Interviewer: The target is a putative bacterial pterin-4-alpha-carbinolamine dehydratase: MQTEKYDQAQIQALLVELNQAHSGWHLEEGKITKQFVFADFVTAFGFMSMVALYAEKMDHHPEWFNVYSKVKVQLTTHDVSGISEKDVRLAKHMDACAASLTEA

The starting antibody Fv, numbered sequentially along each chain, is: VH: QVQLVQSGAEVKKPGASVKVSCKASGYTFTSFYMHWVRQAPGQGLEWMGRIATRYGNTKYAPRLQDRVTMTRDTSTSTVYMELSSLRSEDTAVYYCARLSTNQPDYWGQGTTVTVSS VL: DVVMTQSPLSLPVTLGQPASISCKSSQSKNPYDIFVSYNWFQQRPGQSPRRLIYEKILRDSGVPDRFSGSGSGTDFTLKISRVEAEDVGVYYCMQDGIDSITFGQGTRLEIK

Predicted complex (target, then binder):
Amino acid sequence: MQTEKYDQAQIQALLVELNQAHSGWHLEEGKITKQFVFADFVTAFGFMSMVALYAEKMDHHPEWFNVYSKVKVQLTTHDVSGISEKDVRLAKHMDACAASLTEA
Amino acid sequence: QVQLVQSGAEVKKPGASVKVSCKASGYTFTSFYMHWVRQAPGQGLEWMGRIATRYGNTKYAPRLQDRVTMTRDTSTSTVYMELSSLRSEDTAVYYCARLSTNQPDYWGQGTTVTVSS
Amino acid sequence: DVVMTQSPLSLPVTLGQPASISCKSSQSKNPYDIFVSYNWFQQRPGQSPRRLIYEKILRDSGVPDRFSGSGSGTDFTLKISRVEAEDVGVYYCMQDGIDSITFGQGTRLEIK
């Protein structure tokens, strides 16, 4: 898999695409950022555990912080000092995990 | 689809208590906090507190924490806000609201509480 | 205790002209400020409030694109590129903190 740094126009188009399916992604300090809010700590921890399996498999890990029901996520690719397709794939997976934990 | 329907208007005397209900429908009740926000006539919005509906954990605004109690009933998907030791300055419209960062907000229709001597 | 300060508090605007409302949070820097979110709400006459902007810059579904948000740190701005008659109402900024919410005082937008 080839790792290339996205330019600003690509990042903006990426954010539009991501937010069509599941909203909340934005740039903050040069990183693709979203705050996930769950109903309780157990659900937030479950989300992080589900994401951890995928992150390890793809060898690409988030910068994230958890307080109670909140998980603040920041995605960046250190190898390119910016945003790459790896951040996109992880973002989409995080949205899928969060969606699976929220019943309709 | 998502609806928050509140109980009707109340008229109370100073020193009494009021309990306002908010029935939720159209979504998984236990997946979201419920907030209470009030608005005195001609005034801005004041956050009163919120309840985490699954376990009933609450957080109240410091100004009100000695007088406000929030509860919920998961079997009826209903939250309650009770305000005790009412004063004339508690005259307001009281809203329940589902305020979620990554989901649209939903507000009840408001419940007018009038405290008159 | 966090205070949200809006400016101006009263905003008469000519139809079709832009409008701008600023907000400043008194939130001090600390390790938990990364969990604080900033939002804008609209309340039309006789209606319940409605969120327009969240995370300072993201527009909610169904909100017209003439509304936009911007800002950095604890300073942020709501802009309306061309004011329409339906935009009359009161606008509130809001801080969604770790375990509490604070609204600004409100800005009354009127057509002059």
């Amino acid at each position: 898999m080839q790792t290339e740094k996205y330019d600003q126009a690509q990042i903006q188009a990426l954010l539009v695409e991501l937010n069509q399916a599941h909203s909340g992604w934005h740039l903050e300090e040069g990183k693709i950022t979203k705050q996930f809010v769950f109903a309780d700590f157990v659900t937030a921890f479950g989300f992080m555990s589900m994401v951890a399996l995928y992150a390890e498999k793809m060898d690409h890990h988030p910068e994230w912080f958890n307080v109670y029901s909140k998980v603040k996520v920041q995605l960046t690719t250190h190898d390119v000092s910016g945003i790459s397709e790896k951040d996109v794939r992880l973002a989409k997976h995080m949205d899928a995990c969060a969606a699976s934990l929220t019943e309709a | 689809q998502v609806q928050l329907v509140q109980s009707g208007a109340e008229v109370k005397k100073p020193g009494a208590s009021v309990k306002v209900s908010c029935k939720a429908s159209g979504y998984t009740f236990t997946s979201f906090y419920m907030h209470w926000v009030r608005q005195a006539p001609g005034q801005g919005l004041e956050w009163m507190g919120r309840i985490a509906t699954r376990y009933g954990n609450t957080k109240y605004a410091p100004r009100l924490q000695d007088r406000v109690t929030m509860t919920r009933d998961t079997s009826t998907s209903t939250v309650y806000m009770e305000l005790s030791s009412l004063r004339s300055e508690d005259t307001a419209v009281y809203y329940c609201a589902r305020l979620s960062t990554n989901q649209p907000d939903y507000w009840g229709q408001g419940t007018t509480v009038t405290v008159s001597s | 205790d966090v205070v949200m300060t809006q400016s101006p508090l009263s905003l008469p605007v000519t139809l079709g002209q832009p409008a701008s409302i600023s907000c400043k949070s008194s939130q001090s820097k600390n390790p938990y400020d990364i969990f604080v979110s900033y939002n804008w709400f609209q309340q039309r006459p006789g209606q319940s409030p409605r969120r327009l902007i969240y995370e300072k810059i993201l527009r909610d579904s169904g909100v017209p694109d003439r509304f936009s948000g911007s800002g950095s740190g604890t300073d942020f701005t709501l802009k309306i590129s061309r004011v329409e008659a339906e935009d009359v109402g009161v606008y509130y900024c809001m801080q969604d903190g770790i375990d509490s919410i604070t609204f600004g005082q409100g800005t009354r937008l009127e057509i002059k």

Designer: All structures here are modelled, so every effect on binding is a prediction, not a measurement.

Interviewer: With VL E55T, does the binder attach better than the starting reference?

Designer: No, it is predicted to attach far less well. The CDR-L2 glutamate lies against target H26, on a strand, and threonine leaves no reliable bound arrangement. Its shorter, neutral side chain may lack the reach or charge to suit that histidine.

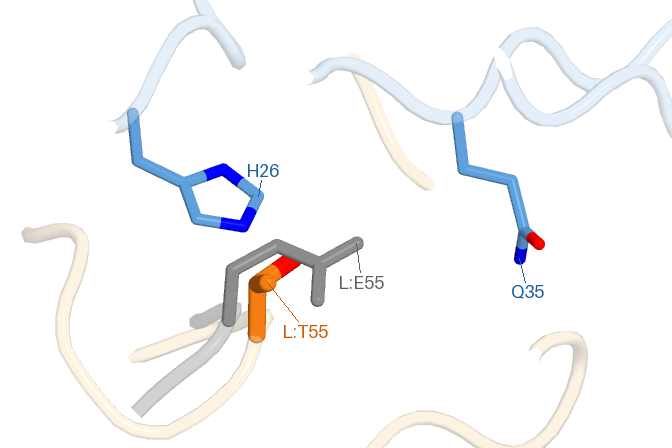
VL E55T near target H26 and Q35, with the old side chain gray, the new one orange and target residues blue. These views use one predicted model apiece and draw its polar contacts as dashes; the description keeps to bonds found in a majority of the models.

Interviewer: How does VL I98V affect the thermodynamic favourability of binding?

Designer: It is essentially unaffected in the prediction, so the reference stays. The CDR-L3 isoleucine only grazes target V67 and K70. Valine, one carbon smaller, settles against target V67 and Y68 without evident benefit.

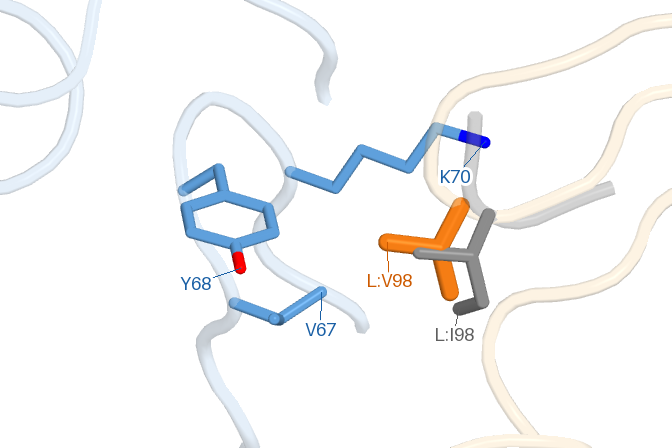
VL I98V near target V67, Y68 and K70.

Interviewer: Does VH A52G improve complementarity with the target?

Designer: No, modelled binding is about the same, and alanine stays. This CDR-H2 residue brushes target A39 and Y68, while glycine brushes only A39. The methyl group seems to contribute little.

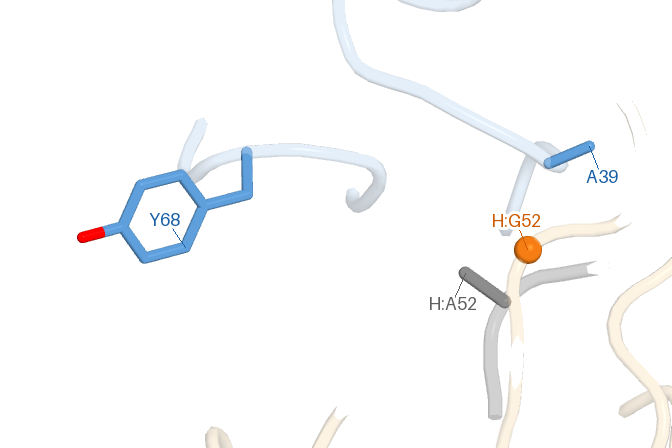
VH A52G near target A39 and Y68.

Interviewer: Which binds more tightly, the VH R54Y + VL Y54G mutant or the reference?

Designer: The reference, by a wide predicted margin. VH R54, in CDR-H2, forms a salt bridge with target D40. The framework residue VL Y54 hydrogen-bonds to target S23 and the G24 backbone, and rests against G24. The mutant gives up the charge at one site and the ring at the other, and cannot be placed with confidence. Either swap could be responsible.

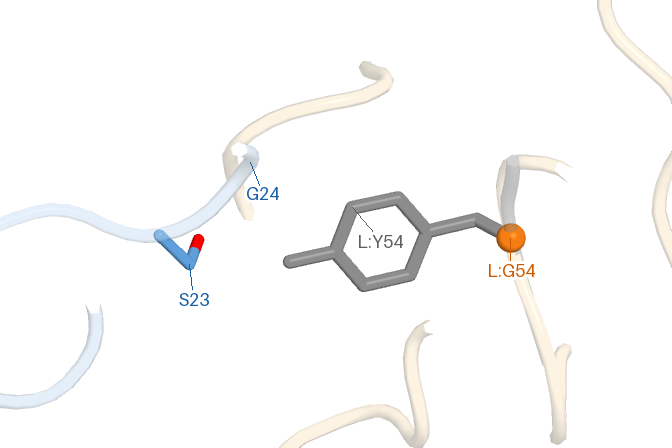
VL Y54G, overlaid on the reference pose, near target S23 and G24.

Interviewer: Does VH N102S do anything to binding at all?

Designer: Yes, it greatly weakens predicted binding. This CDR-H3 asparagine lies against target K34 and hydrogen-bonds to the Q35 backbone, while its own backbone bonds to target S23. With serine, the complex is uncertain. Serine is polar too, but is probably too short to replace the amide along that strand.

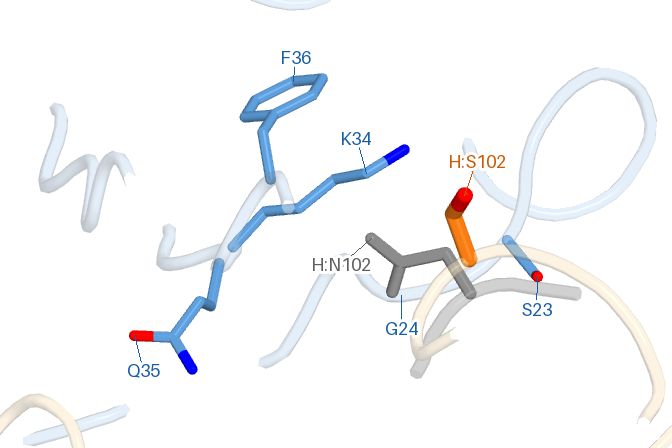
VH N102S near target S23, G24, K34, Q35 and F36.

Interviewer: Does the binder attach better after VL L58E?

Designer: No, it is expected to attach much less well. The CDR-L2 leucine covers target G24 and H26, and no dependable pose emerges with glutamate. A carboxylate may pay too much to shed water where a nonpolar side chain sits comfortably.

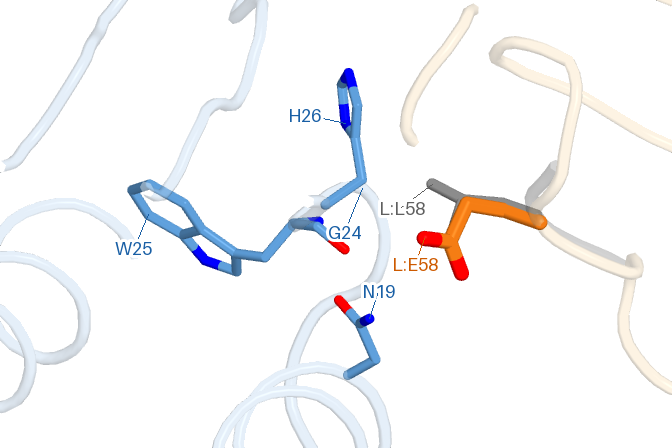
VL L58E, overlaid on the reference pose, near target N19, G24, W25 and H26.

Interviewer: What happens to the favourability of binding with VH A52R?

Designer: It drops steeply in the prediction. Alanine only skims target A39 and Y68, yet arginine leaves the binder without a convincing placement. Since glycine is tolerated, I infer that there is little room for a long, charged side chain.

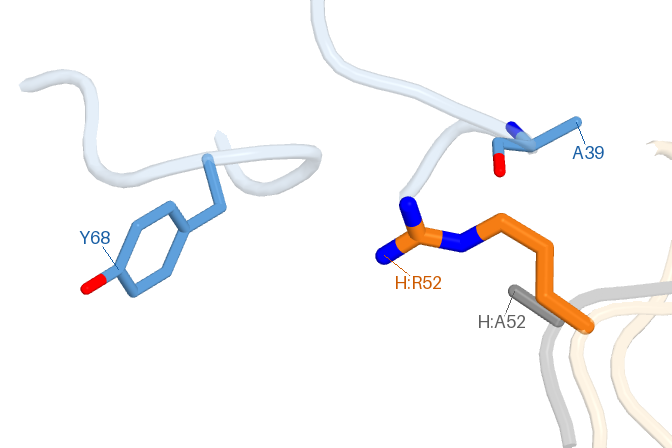
VH A52R near target A39 and Y68.

Interviewer: Does VH D105S make the binder a better match for the target?

Designer: Yes, predicted binding improves, and this mutant becomes the reference. Neither aspartate nor serine keeps a steady contact with the target from this CDR-H3 position, so contacts don't explain the gain. An indirect effect on loop shape or charge is possible.

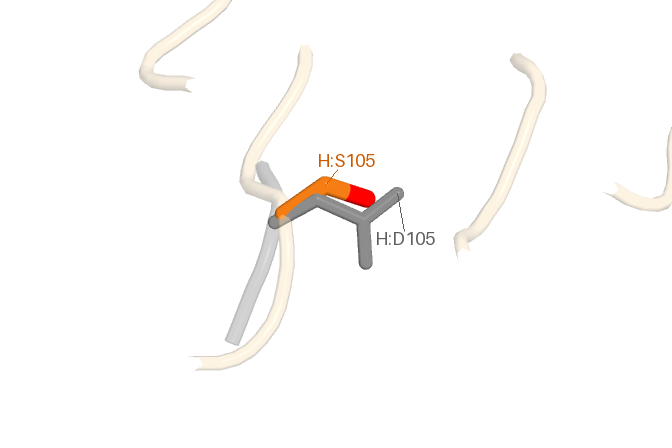
VH D105S, with no target residue close enough to draw.

Interviewer: Between VH R54K + VL E55L and the new reference, which holds the target more tightly?

Designer: The reference is predicted to, by far. Its VH R54 makes the salt bridge to target D40 and a hydrogen bond to T43, while VL E55 meets target H26. The mutant has no trustworthy pose. Lysine keeps the charge but changes the hydrogen-bonding geometry, and leucine removes an acid. VL E55T makes me suspect the second swap, but the two are not separated here.

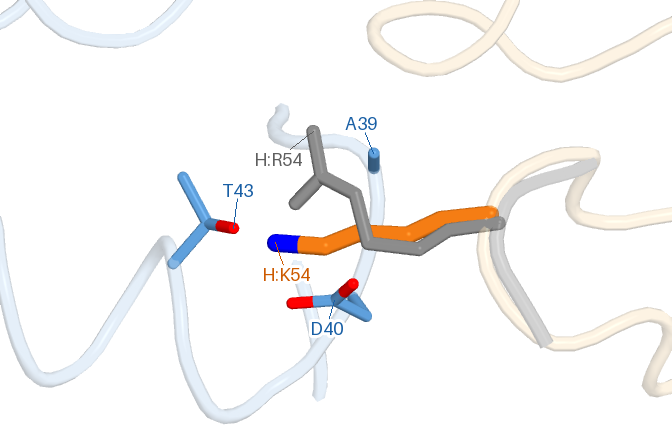
VH R54K, overlaid on the reference pose, near target A39, D40 and T43.

Interviewer: Does VH T101F have any effect on binding?

Designer: Yes, it sharply weakens computed binding. The CDR-H3 threonine lightly touches target strand residues Q35 and V37, and phenylalanine yields no reliable complex. The large ring may crowd that strand or distort the binder's loop.

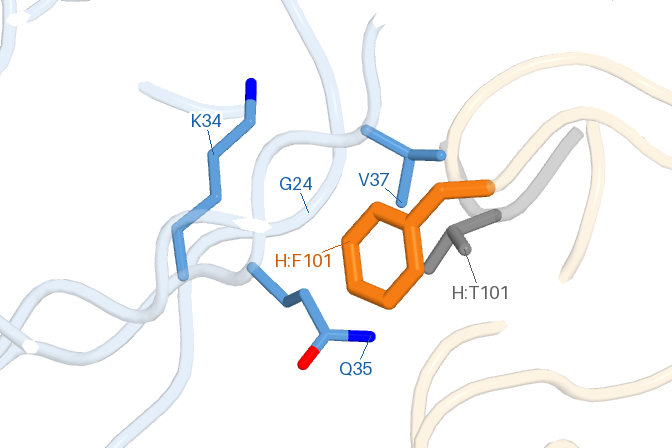
VH T101F near target G24, K34, Q35 and V37.

Interviewer: Is attachment any better with VH Q103Y?

Designer: Yes, it is predicted to be better, making this the reference. The CDR-H3 glutamine has no lasting target contact, whereas tyrosine lies against target T102 and E103 and hydrogen-bonds to E103. VH F32 also gains contact with target T102, although VH N102 and VL Y54 lose their hydrogen bonds to target S23. A broad ring with a polar tip seems to suit this helix end well enough to outweigh those losses.

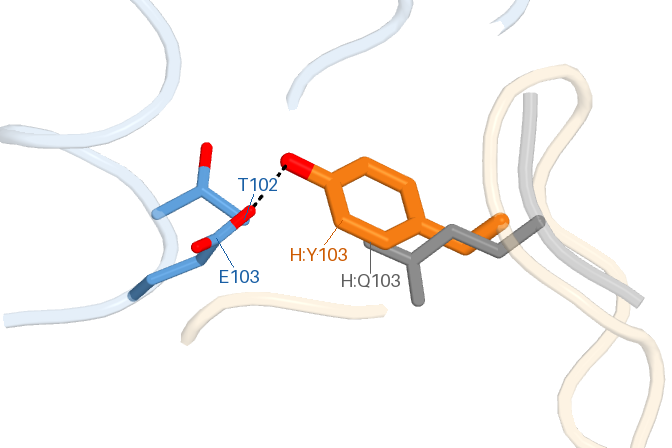
VH Q103Y near target T102 and E103.

Interviewer: How does the favourability of binding respond to VH Y33F + VL I98V?

Designer: It goes up in the prediction, and both swaps enter the reference. In CDR-H1, VH Y33 rests on target A39 and hydrogen-bonds to S69. Phenylalanine gives up that bond and sits against target A39 and Y68. VL V98 grazes target V67 and K70, where isoleucine grazes only K70. This pair alone cannot tell us which swap matters.

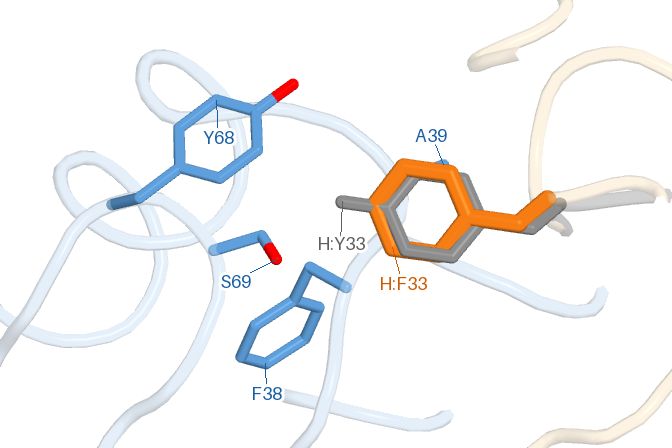
VH Y33F near target F38, A39, Y68 and S69.

Interviewer: Does the reverse swap, VH F33Y, improve complementarity?

Designer: No, modelled binding worsens, so phenylalanine stays. Tyrosine keeps target A39 and regains the S69 hydrogen bond, but loses the packing against Y68. Because VL V98 is unchanged, this isolates a preference for phenylalanine. The hydroxyl may cost more in lost hydration and fit than its bond repays.

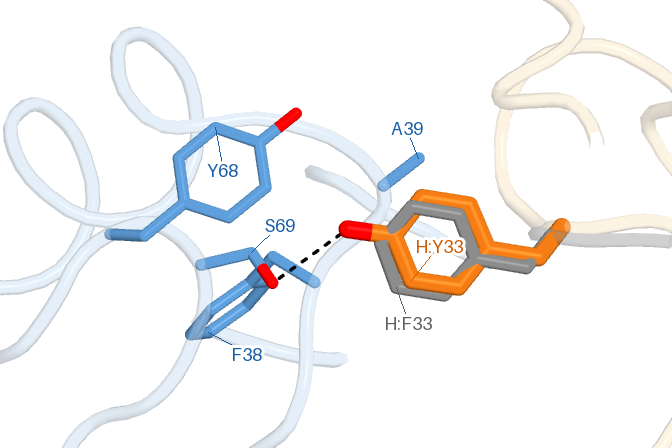
VH F33Y near target F38, A39, Y68 and S69.

Interviewer: Which is the tighter binder, the VH T30L mutant or the reference?

Designer: Neither, as they look equivalent in the prediction, and threonine stays. Both residues merely brush target A39 from CDR-H1, so the extra nonpolar surface apparently finds little to cover.

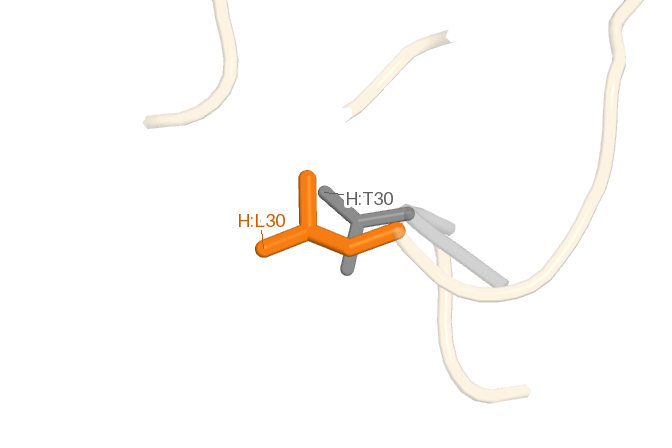
VH T30L, with no target residue close enough to draw.

Interviewer: Does VL I57T change binding at all?

Designer: Not really, it is predicted to be neutral, and the reference stands. The CDR-L2 isoleucine leans on target H26, while threonine makes no consistent contact. That packing appears dispensable.

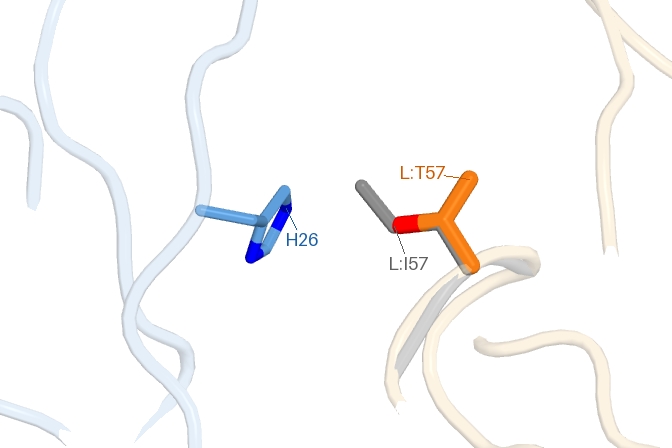
VL I57T near target H26.

Interviewer: Which design is best overall?

Designer: The one carrying VH Y33F + VH Q103Y + VH D105S + VL I98V, predicted to bind far better than the start: VH: QVQLVQSGAEVKKPGASVKVSCKASGYTFTSFFMHWVRQAPGQGLEWMGRIATRYGNTKYAPRLQDRVTMTRDTSTSTVYMELSSLRSEDTAVYYCARLSTNYPSYWGQGTTVTVSS VL: DVVMTQSPLSLPVTLGQPASISCKSSQSKNPYDIFVSYNWFQQRPGQSPRRLIYEKILRDSGVPDRFSGSGSGTDFTLKISRVEAEDVGVYYCMQDGVDSITFGQGTRLEIK

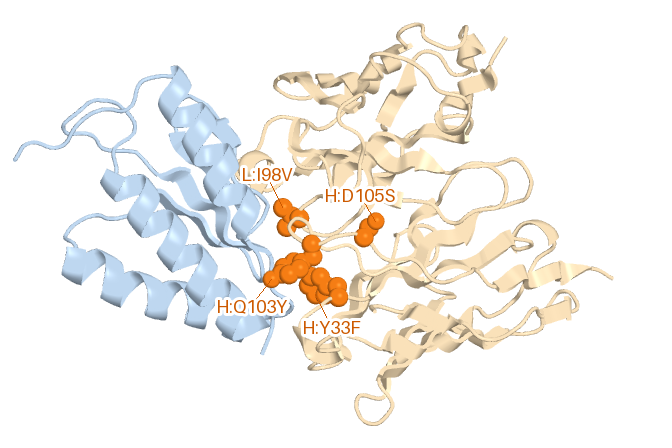
The whole final complex, with the target pale blue, the binder pale orange and side chains that differ from the start as orange spheres.

Interviewer: What does this target want from a binder?

Designer: The predictions favour phenylalanine at VH 33 against target A39 and Y68, tyrosine at VH 103 against target T102 and E103, and serine over aspartate at VH 105. They favour keeping the amide of VH N102 beside target K34 and Q35, along with acidic VL E55 and nonpolar VL L58 around target H26.

VH R54, paired with target D40, and VL Y54, over target G24, also look worth keeping, though that evidence comes from double swaps. The models further place aromatic VL F35 across target F65, N66, V67, K70 and K72, and acidic VL D96 against target K70, but no mutant tests either.

Modest changes appear tolerated at VH 30, VL 57 and VL 98. The predictions argue against bulky replacements at VH 52 and VH 101, shorter side chains at VH 102 and VL 55, and a negative charge at VL 58.